Biochemist: Let's start with F157, a loop phenylalanine on the target with I158 beside it and charged residues of both signs nearby: R56, R105, R108 and K154, but also D62, E151 and E153. The target is a cytochrome c domain-containing protein from the Bacteroidota/Chlorobiota group, and its CNACH stretch, ending at H150, is the kind of motif that holds heme in such proteins. The binder is a 74-residue minibinder. Here are the two chains.
Target: MQPHHFSLRHPLIRISTTLLLCFFCPTCAEPAKDSASPDSVWLKGTSDEKFHTVARQLRGFDMAMMETAHRYTELYWAGRDGNWQYAKYQAEKIRTAIENGLQRRPKRAASAQTFLTFVLPEMLTAIEKQDSSLFWNRFGALTSTCNACHEAEKVAFINVAPPETRLSPAHLFK
Starting binder: QFFPENLSKQQVFFKITDLADEIETMADAGISKDSPEGKILIAKYKELLNSDDFKKYFGEKNVKQGYEFIPLHD

The two are predicted to dock like this:
Amino acid sequence: MQPHHFSLRHPLIRISTTLLLCFFCPTCAEPAKDSASPDSVWLKGTSDEKFHTVARQLRGFDMAMMETAHRYTELYWAGRDGNWQYAKYQAEKIRTAIENGLQRRPKRAASAQTFLTFVLPEMLTAIEKQDSSLFWNRFGALTSTCNACHEAEKVAFINVAPPETRLSPAHLFK
Amino acid sequence: QFFPENLSKQQVFFKITDLADEIETMADAGISKDSPEGKILIAKYKELLNSDDFKKYFGEKNVKQGYEFIPLHD
């Protein structure tokens, strides 16, 4: 049985002229083809398949937390050094990393709300004031809120604590 | 049985975090936790949570938290 051969040609007179014009106007076709970009060694298939592959490689909120963990460590050392410009840089990048992670895992947004709307802005205020005492108070609240989100997300075995050692050469510059 | 006994704290930490990420990734891809792949992944996660090593390093509170993690990712 060849349904496309019979079904398409015999009853089509009742199809409106507009539909026929769409079928015979390739330049009016959908702008995206399934292979709109060439395949590469590792990105193959339709556009949807390629985006799925890239999304898997980006992973989820755990990759945002890996970036955040590094920047948290650097924020600590920036505060120890009194390097307020570097502290601001790291705190702002923590916000960006978490916001990007929430785009990939929007179900975590409620758990991150206190961190993004209160704790991180107050950290940035302490940095802007260049107030070391306030900085360390707000850093304590930041640490506690990191762990509160991990508890709400049922991953409390991931515990955030201040670093013991420097891992970056950045401490050599002001 | 998926894991040997007497894992270090670091080994248990890396294994449980990798399994948690795989569970979240599976859910995002629309793969059911009741599928063959999902059942194996959940079984690995539960085995590690219930291990003597996990309990020793992370405590019973985190075992409970780990069980609550599973239904968050349908």
How should I read the results?

Structural biologist: As predictions: both the complexes and the verdicts on binding come from computer models, not from measurements. Each mutant is compared with the best design so far.

Biochemist: The first mutant is D21E/L72W. D21 is in the binder's helix 1 and L72 in helix 4. One replacement lengthens an acid; the other swaps leucine for a large aromatic. What happens?

Structural biologist: This mutant is disfavored by the calculation, by a plain margin, so the start stands. The contacts can't tell us why, because neither the start nor the mutant settles into a pose we can trust. The pair also leaves the two effects tangled.

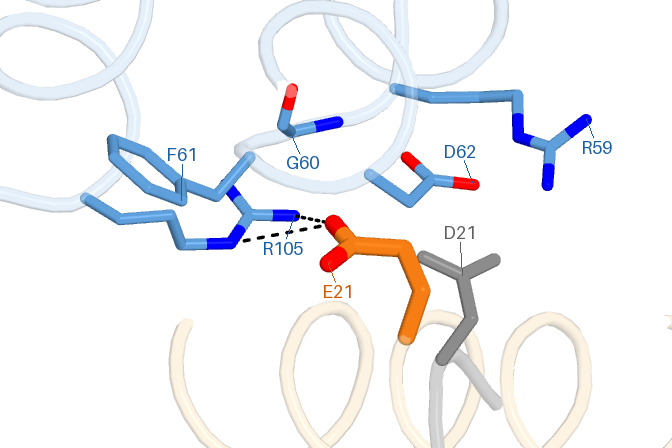
Close-up of D21E, with the old side chain in gray, the new one in orange and target residues R59, G60, F61, D62 and R105 in blue. Throughout, dashed lines are the polar contacts of just the one model drawn; the discussion ignores those that don't recur across predictions.

Biochemist: Next is D21F/A29E, both in helix 1. Position 21 trades its acid for an aromatic ring, and position 29 trades a small methyl for an acid.

Structural biologist: The modelled interface improves, and both replacements are carried forward. A believable pose now appears. In it, binder F21 rests against target D62, while binder E29 touches H52 and forms a salt bridge with R56. The start offers no reliable contacts for comparison. My inference is that removing an acid near D62 eases repulsion and that E29 suits a basic neighbor, but the two changes aren't separated.

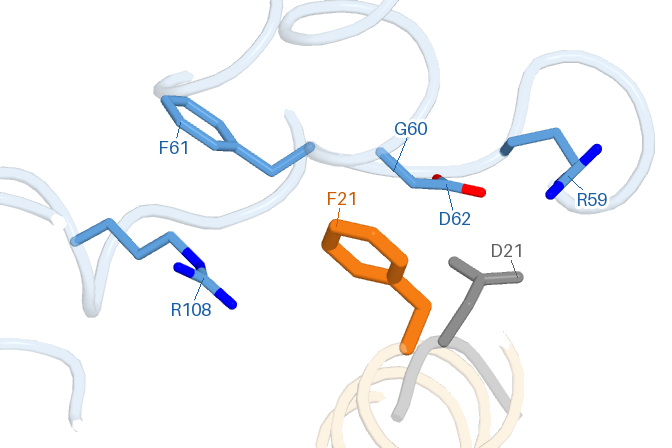
Close-up of D21F, with target residues R59, G60, F61, D62 and R108.

Biochemist: Now F21L/L72F: the ring leaves position 21 in helix 1, and one arrives at position 72 in helix 4.

Structural biologist: It is computed to be strongly unfavorable, and the best design so far stays. Before the change, F21 lies against target D62, and L72 against E153 and K154. Afterwards no dependable pose is left, so neither contact can be counted on. Perhaps each site is sensitive to side-chain shape, but this pair can't say which replacement does the damage.

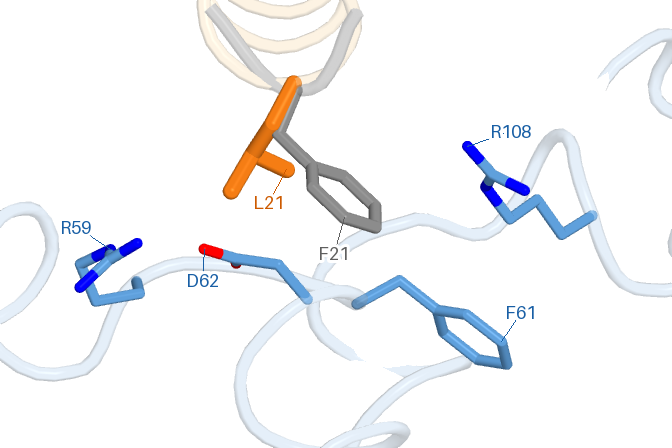
Close-up of F21L, laid onto the earlier design's pose, with target residues R59, F61, D62 and R108.

Biochemist: Then L72N alone, a polar amide in place of leucine in helix 4?

Structural biologist: The modelled interface deteriorates badly, so L72 is kept. The leucine had been covering parts of target E153 and K154; with asparagine, the model loses its confident placement. Since this is a single replacement, the loss belongs to position 72. Asparagine is probably too polar to replace leucine's greasy contact.

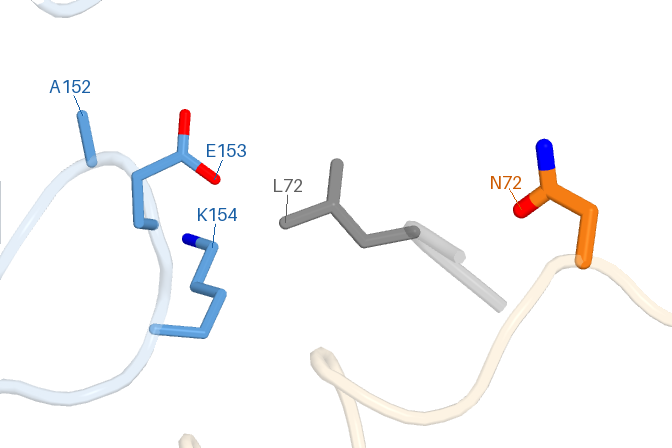
Close-up of L72N, laid onto the earlier design's pose, with target residues A152, E153 and K154.

Biochemist: E24D/F69I is next. E24, in helix 1, becomes a shorter acid, and F69, in helix 4, becomes a branched aliphatic residue.

Structural biologist: The calculation disfavors it by a wide margin, and neither replacement is kept. In the best design so far, E24 contacts target R105 and forms a salt bridge with R108, while F69 sits against K154 and V155. The mutant has no reliable pose. Losing the ring at 69 is a plausible cause, since D24 keeps its negative charge, but this test alone can't settle it.

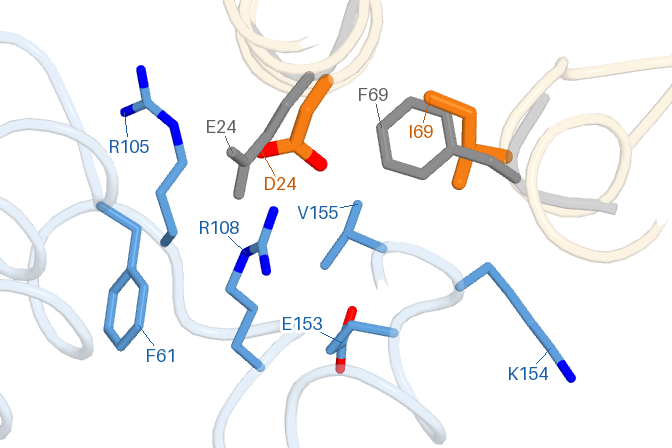
Close-up of E24D and F69I, laid onto the earlier design's pose, with target residues F61, R105, R108, E153, K154 and V155.

Biochemist: And F13I/F58I, which turns phenylalanines in helices 1 and 3 into isoleucines?

Structural biologist: That is computed to be very unfavorable; both phenylalanines stay. F13 touches target F157 and I158, and F58 also touches F157. With two isoleucines, the trusted pose disappears. I infer that isoleucine, though greasy, can't replace the flat aromatic surface facing F157. Whether one of the two sites matters more is unknown.

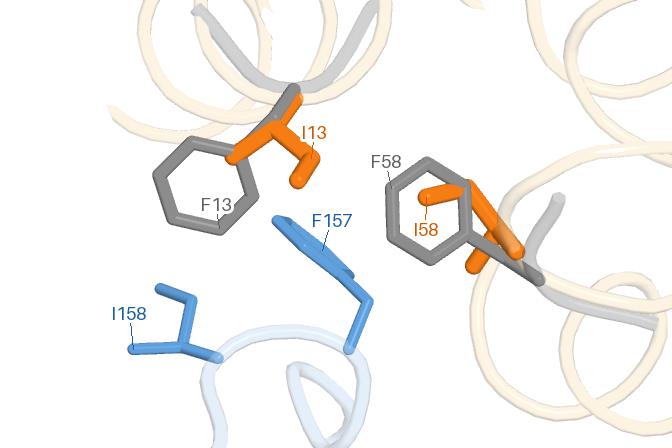
Close-up of F13I and F58I, laid onto the earlier design's pose, with target residues F157 and I158.

Biochemist: F21M/D74N puts a flexible, unbranched side chain at 21 and removes the charge from D74, in the loop at the C-terminus.

Structural biologist: The modelled interface deteriorates, plainly though not drastically, and the best design so far is unchanged. M21 still lies against target D62, as F21 does. D74 only grazes K107, and N74 has no lasting contact. These contacts explain little. Loss of the ring at 21 may contribute, but the two replacements remain entangled.

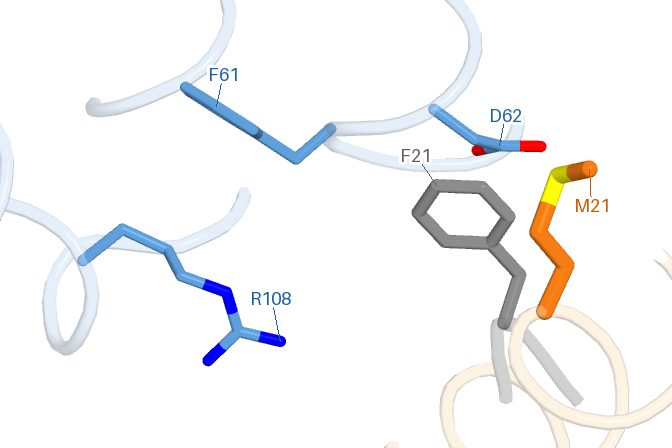
Close-up of F21M, with target residues F61, D62 and R108.

Biochemist: What does E24D do by itself? It keeps the charge and shortens the side chain.

Structural biologist: It is favored by the calculation, and D24 joins the best design so far. E24 had contacted target R105 and paired with R108; D24 pairs with R105 instead. Elsewhere, binder H73 now packs on R108 and hydrogen-bonds to it, and also hydrogen-bonds to the backbone of E153. Perhaps the shorter acid leaves R108 free for H73. Because E24D does well alone, suspicion for the earlier E24D/F69I failure shifts to F69I.

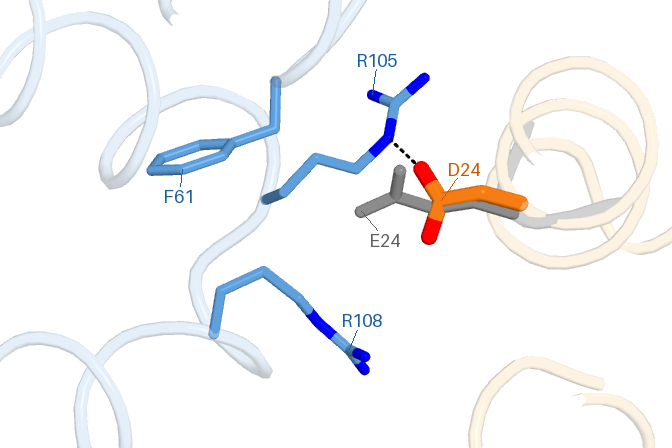
Close-up of E24D, with target residues F61, R105 and R108.

Biochemist: That brings us to H73N, in helix 4: still polar, but smaller and without a ring.

Structural biologist: The modelled interface deteriorates sharply, so H73 remains. The histidine contacts target R108 and hydrogen-bonds to both R108 and E153, including the backbone of E153. With asparagine, no pose is reliable enough to show any of this surviving. Its smaller side chain probably can't make the same set of contacts.

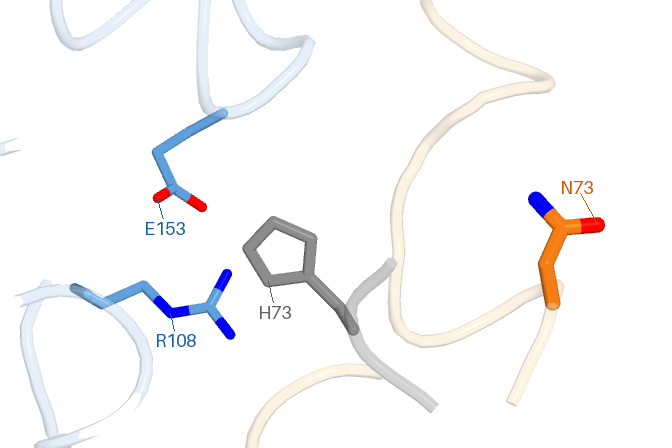
Close-up of H73N, laid onto the earlier design's pose, with target residues R108 and E153.

Biochemist: How about F69L, in helix 4, greasy for greasy but without the ring?

Structural biologist: It is computed to be highly unfavorable, and F69 stays. The phenylalanine lies on target K154 and V155; the leucine version has no confident placement. This single replacement shows that 69 is sensitive, and together with the F69I pair it suggests that an aliphatic side chain isn't enough there.

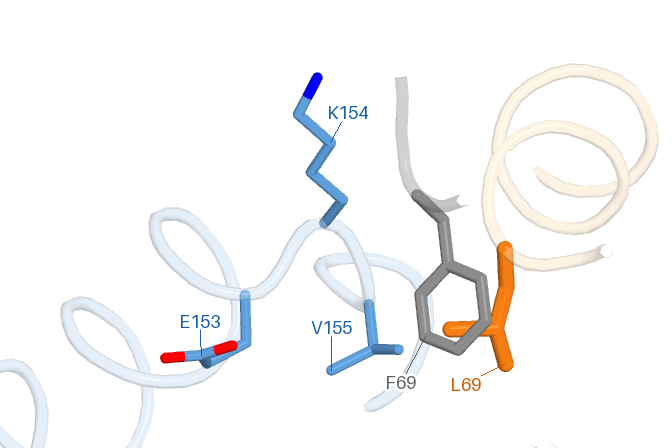
Close-up of F69L, with target residues E153, K154 and V155.

Biochemist: Q65D, also in helix 4, swaps a neutral amide for a shorter acid.

Structural biologist: The calculation disfavors this one heavily, so Q65 is retained. Q65 hydrogen-bonds to target E151 and to the backbone of A156, and it packs on K154. None of that can be relied on in the mutant. A likely reason is charge: an aspartate would set a second negative group near E151.

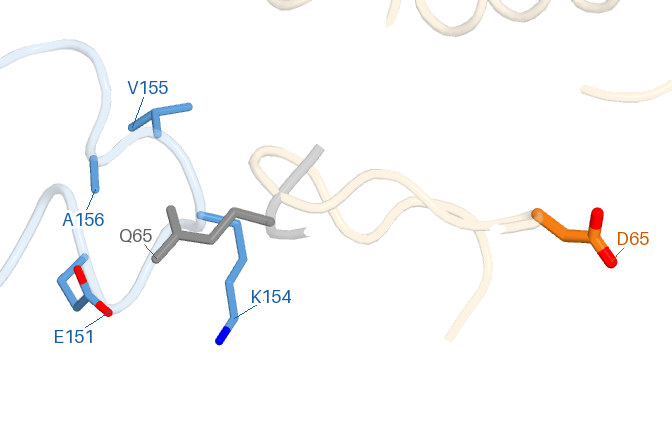
Close-up of Q65D, laid onto the earlier design's pose, with target residues E151, K154, V155 and A156.

Biochemist: L72K/H73Y changes two neighbors in helix 4, leucine to a charged lysine and histidine to a larger aromatic.

Structural biologist: The modelled interface suffers a large loss, and neither replacement is adopted. L72 had packed on target E153, while H73 had contacted R108 and hydrogen-bonded to R108 and E153. The mutant has no trustworthy pose. Lysine may be a poor substitute for leucine's greasy surface, even near an acid, but H73Y could share the blame.

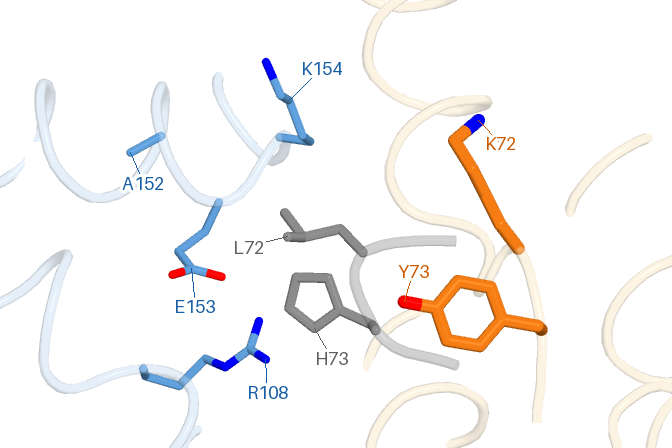
Close-up of L72K and H73Y, laid onto the earlier design's pose, with target residues R108, A152, E153 and K154.

Biochemist: S8T/D74W alters two loop positions: a slightly bulkier hydroxyl residue at 8, and a large aromatic in place of the acid at 74.

Structural biologist: It is strongly favored by the calculation, and both replacements enter the best design so far. The contacts don't explain the size of the gain. Neither S8 nor T8 has a steady target contact, and W74 loses even D74's faint approach to K107. Elsewhere, the backbone of binder L72 gains a hydrogen bond to R108, and H73 now packs on E153. Less helpfully, D24 comes close to D62, which has the same charge. Credit can't be divided between the two replacements.

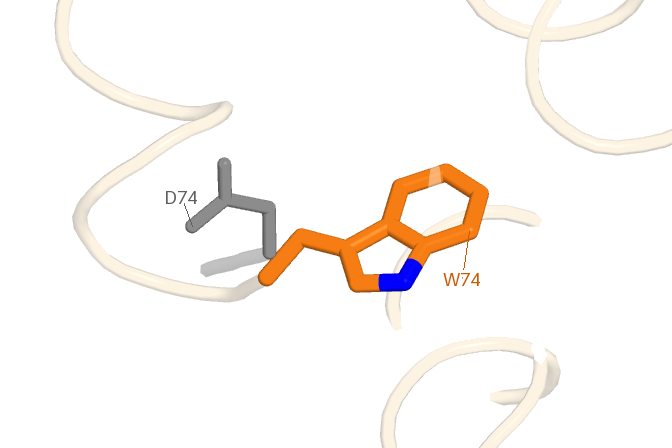
Close-up of D74W, with no target residue near enough to be drawn.

Biochemist: On that background, T17S/F21H trims a methyl at 17 and exchanges one ring for a more polar one at 21, both in helix 1.

Structural biologist: The calculation finds it neither favorable nor unfavorable to any clear degree, so the best design so far is left alone. Position 17 makes only a slight contact with target F157 either way. F21 packs on D62, whereas H21 packs on R59 and hydrogen-bonds to D62. Histidine's ring and polarity may compensate for the lost phenylalanine contact.

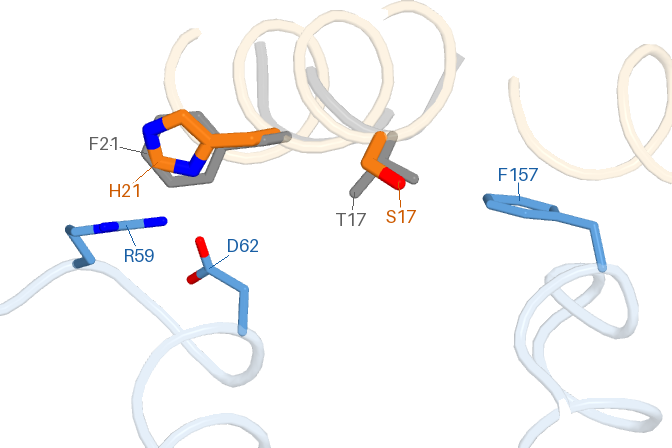
Close-up of T17S and F21H, with target residues R59, D62 and F157.

Biochemist: K61F/H73Y has two replacements in helix 4: lysine to phenylalanine, and histidine to tyrosine.

Structural biologist: The modelled interface is essentially unchanged, and neither replacement is carried forward. K61's salt bridge with target E151 gives way to packing by F61. Y73 keeps hydrogen bonds to R108 and E153 but loses the one to E153's backbone. Q65 shifts its hydrogen bond from E151's side chain to its backbone, and L72's backbone bond to R108 goes. Gains and losses may roughly cancel. Since H73Y is tolerated here, L72K looks the likelier culprit in the earlier pair.

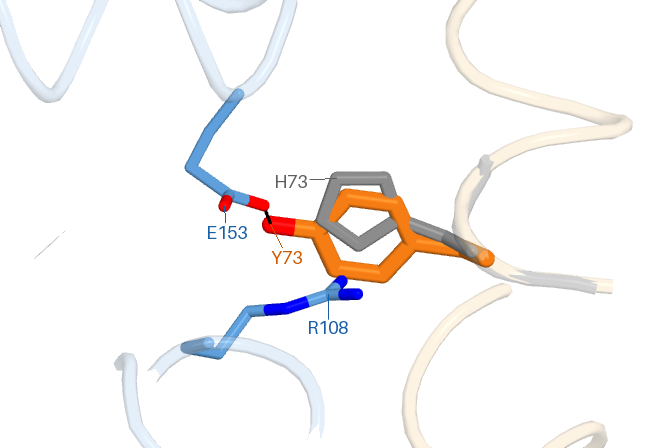
Close-up of H73Y, with target residues R108 and E153.

Biochemist: And F69L/H73N, which combines two helix 4 replacements on the current background?

Structural biologist: It is computed to be severely unfavorable, and the best design so far stands. F69 had covered target K154 and V155, and H73 had engaged R108 and E153; the mutant offers no dependable pose. Each replacement also fails alone on the earlier background, so both probably hurt, through loss of aromatic surface and of H73's polar contacts.

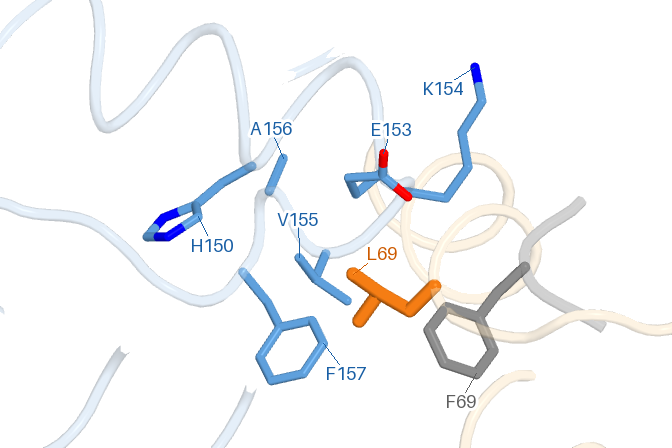
Close-up of F69L, laid onto the earlier design's pose, with target residues H150, E153, K154, V155, A156 and F157.

Biochemist: So which design is the overall best?

Structural biologist: The one carrying S8T/D21F/E24D/A29E/D74W. It is strongly favored over the start, with a confident modelled interface.
Final binder: QFFPENLTKQQVFFKITDLAFEIDTMADEGISKDSPEGKILIAKYKELLNSDDFKKYFGEKNVKQGYEFIPLHW

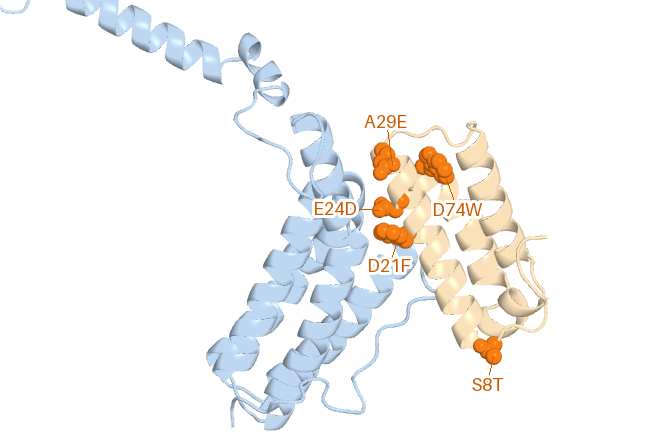
The whole final complex, with the target in pale blue, the binder in pale orange and the side chains that differ from the start as orange spheres.

Biochemist: What, then, does this target want from a binder?

Structural biologist: The predictions favor aromatic surface around F157 and the loop before it. F13 and F58 meet F157, with I16 and N62 alongside, and F69 covers K154 and V155. Avoid aliphatic replacements at 69; at 13 and 58, isoleucines fail as a pair. At 72, keep leucine: asparagine fails alone, while phenylalanine, lysine and tryptophan fare badly only in pairs.

Charges should oppose their neighbors. D24 and D28 pair with R105, E29 with R56, E68 with K154, and K61 with E151, although phenylalanine at 61 seems tolerable. Position 24 favors the shorter acid. At 65, keep the neutral glutamine and avoid aspartate near E151.

Position 73 needs a ring that can also hydrogen-bond to R108 and E153: histidine serves, tyrosine seems tolerated, and asparagine fails. Near D62, position 21 appears to favor phenylalanine, with histidine comparable; leucine, methionine and glutamate do worse, though always alongside another change. Finally, S8T/D74W is worth keeping as a pair, even though its contacts don't tell us why.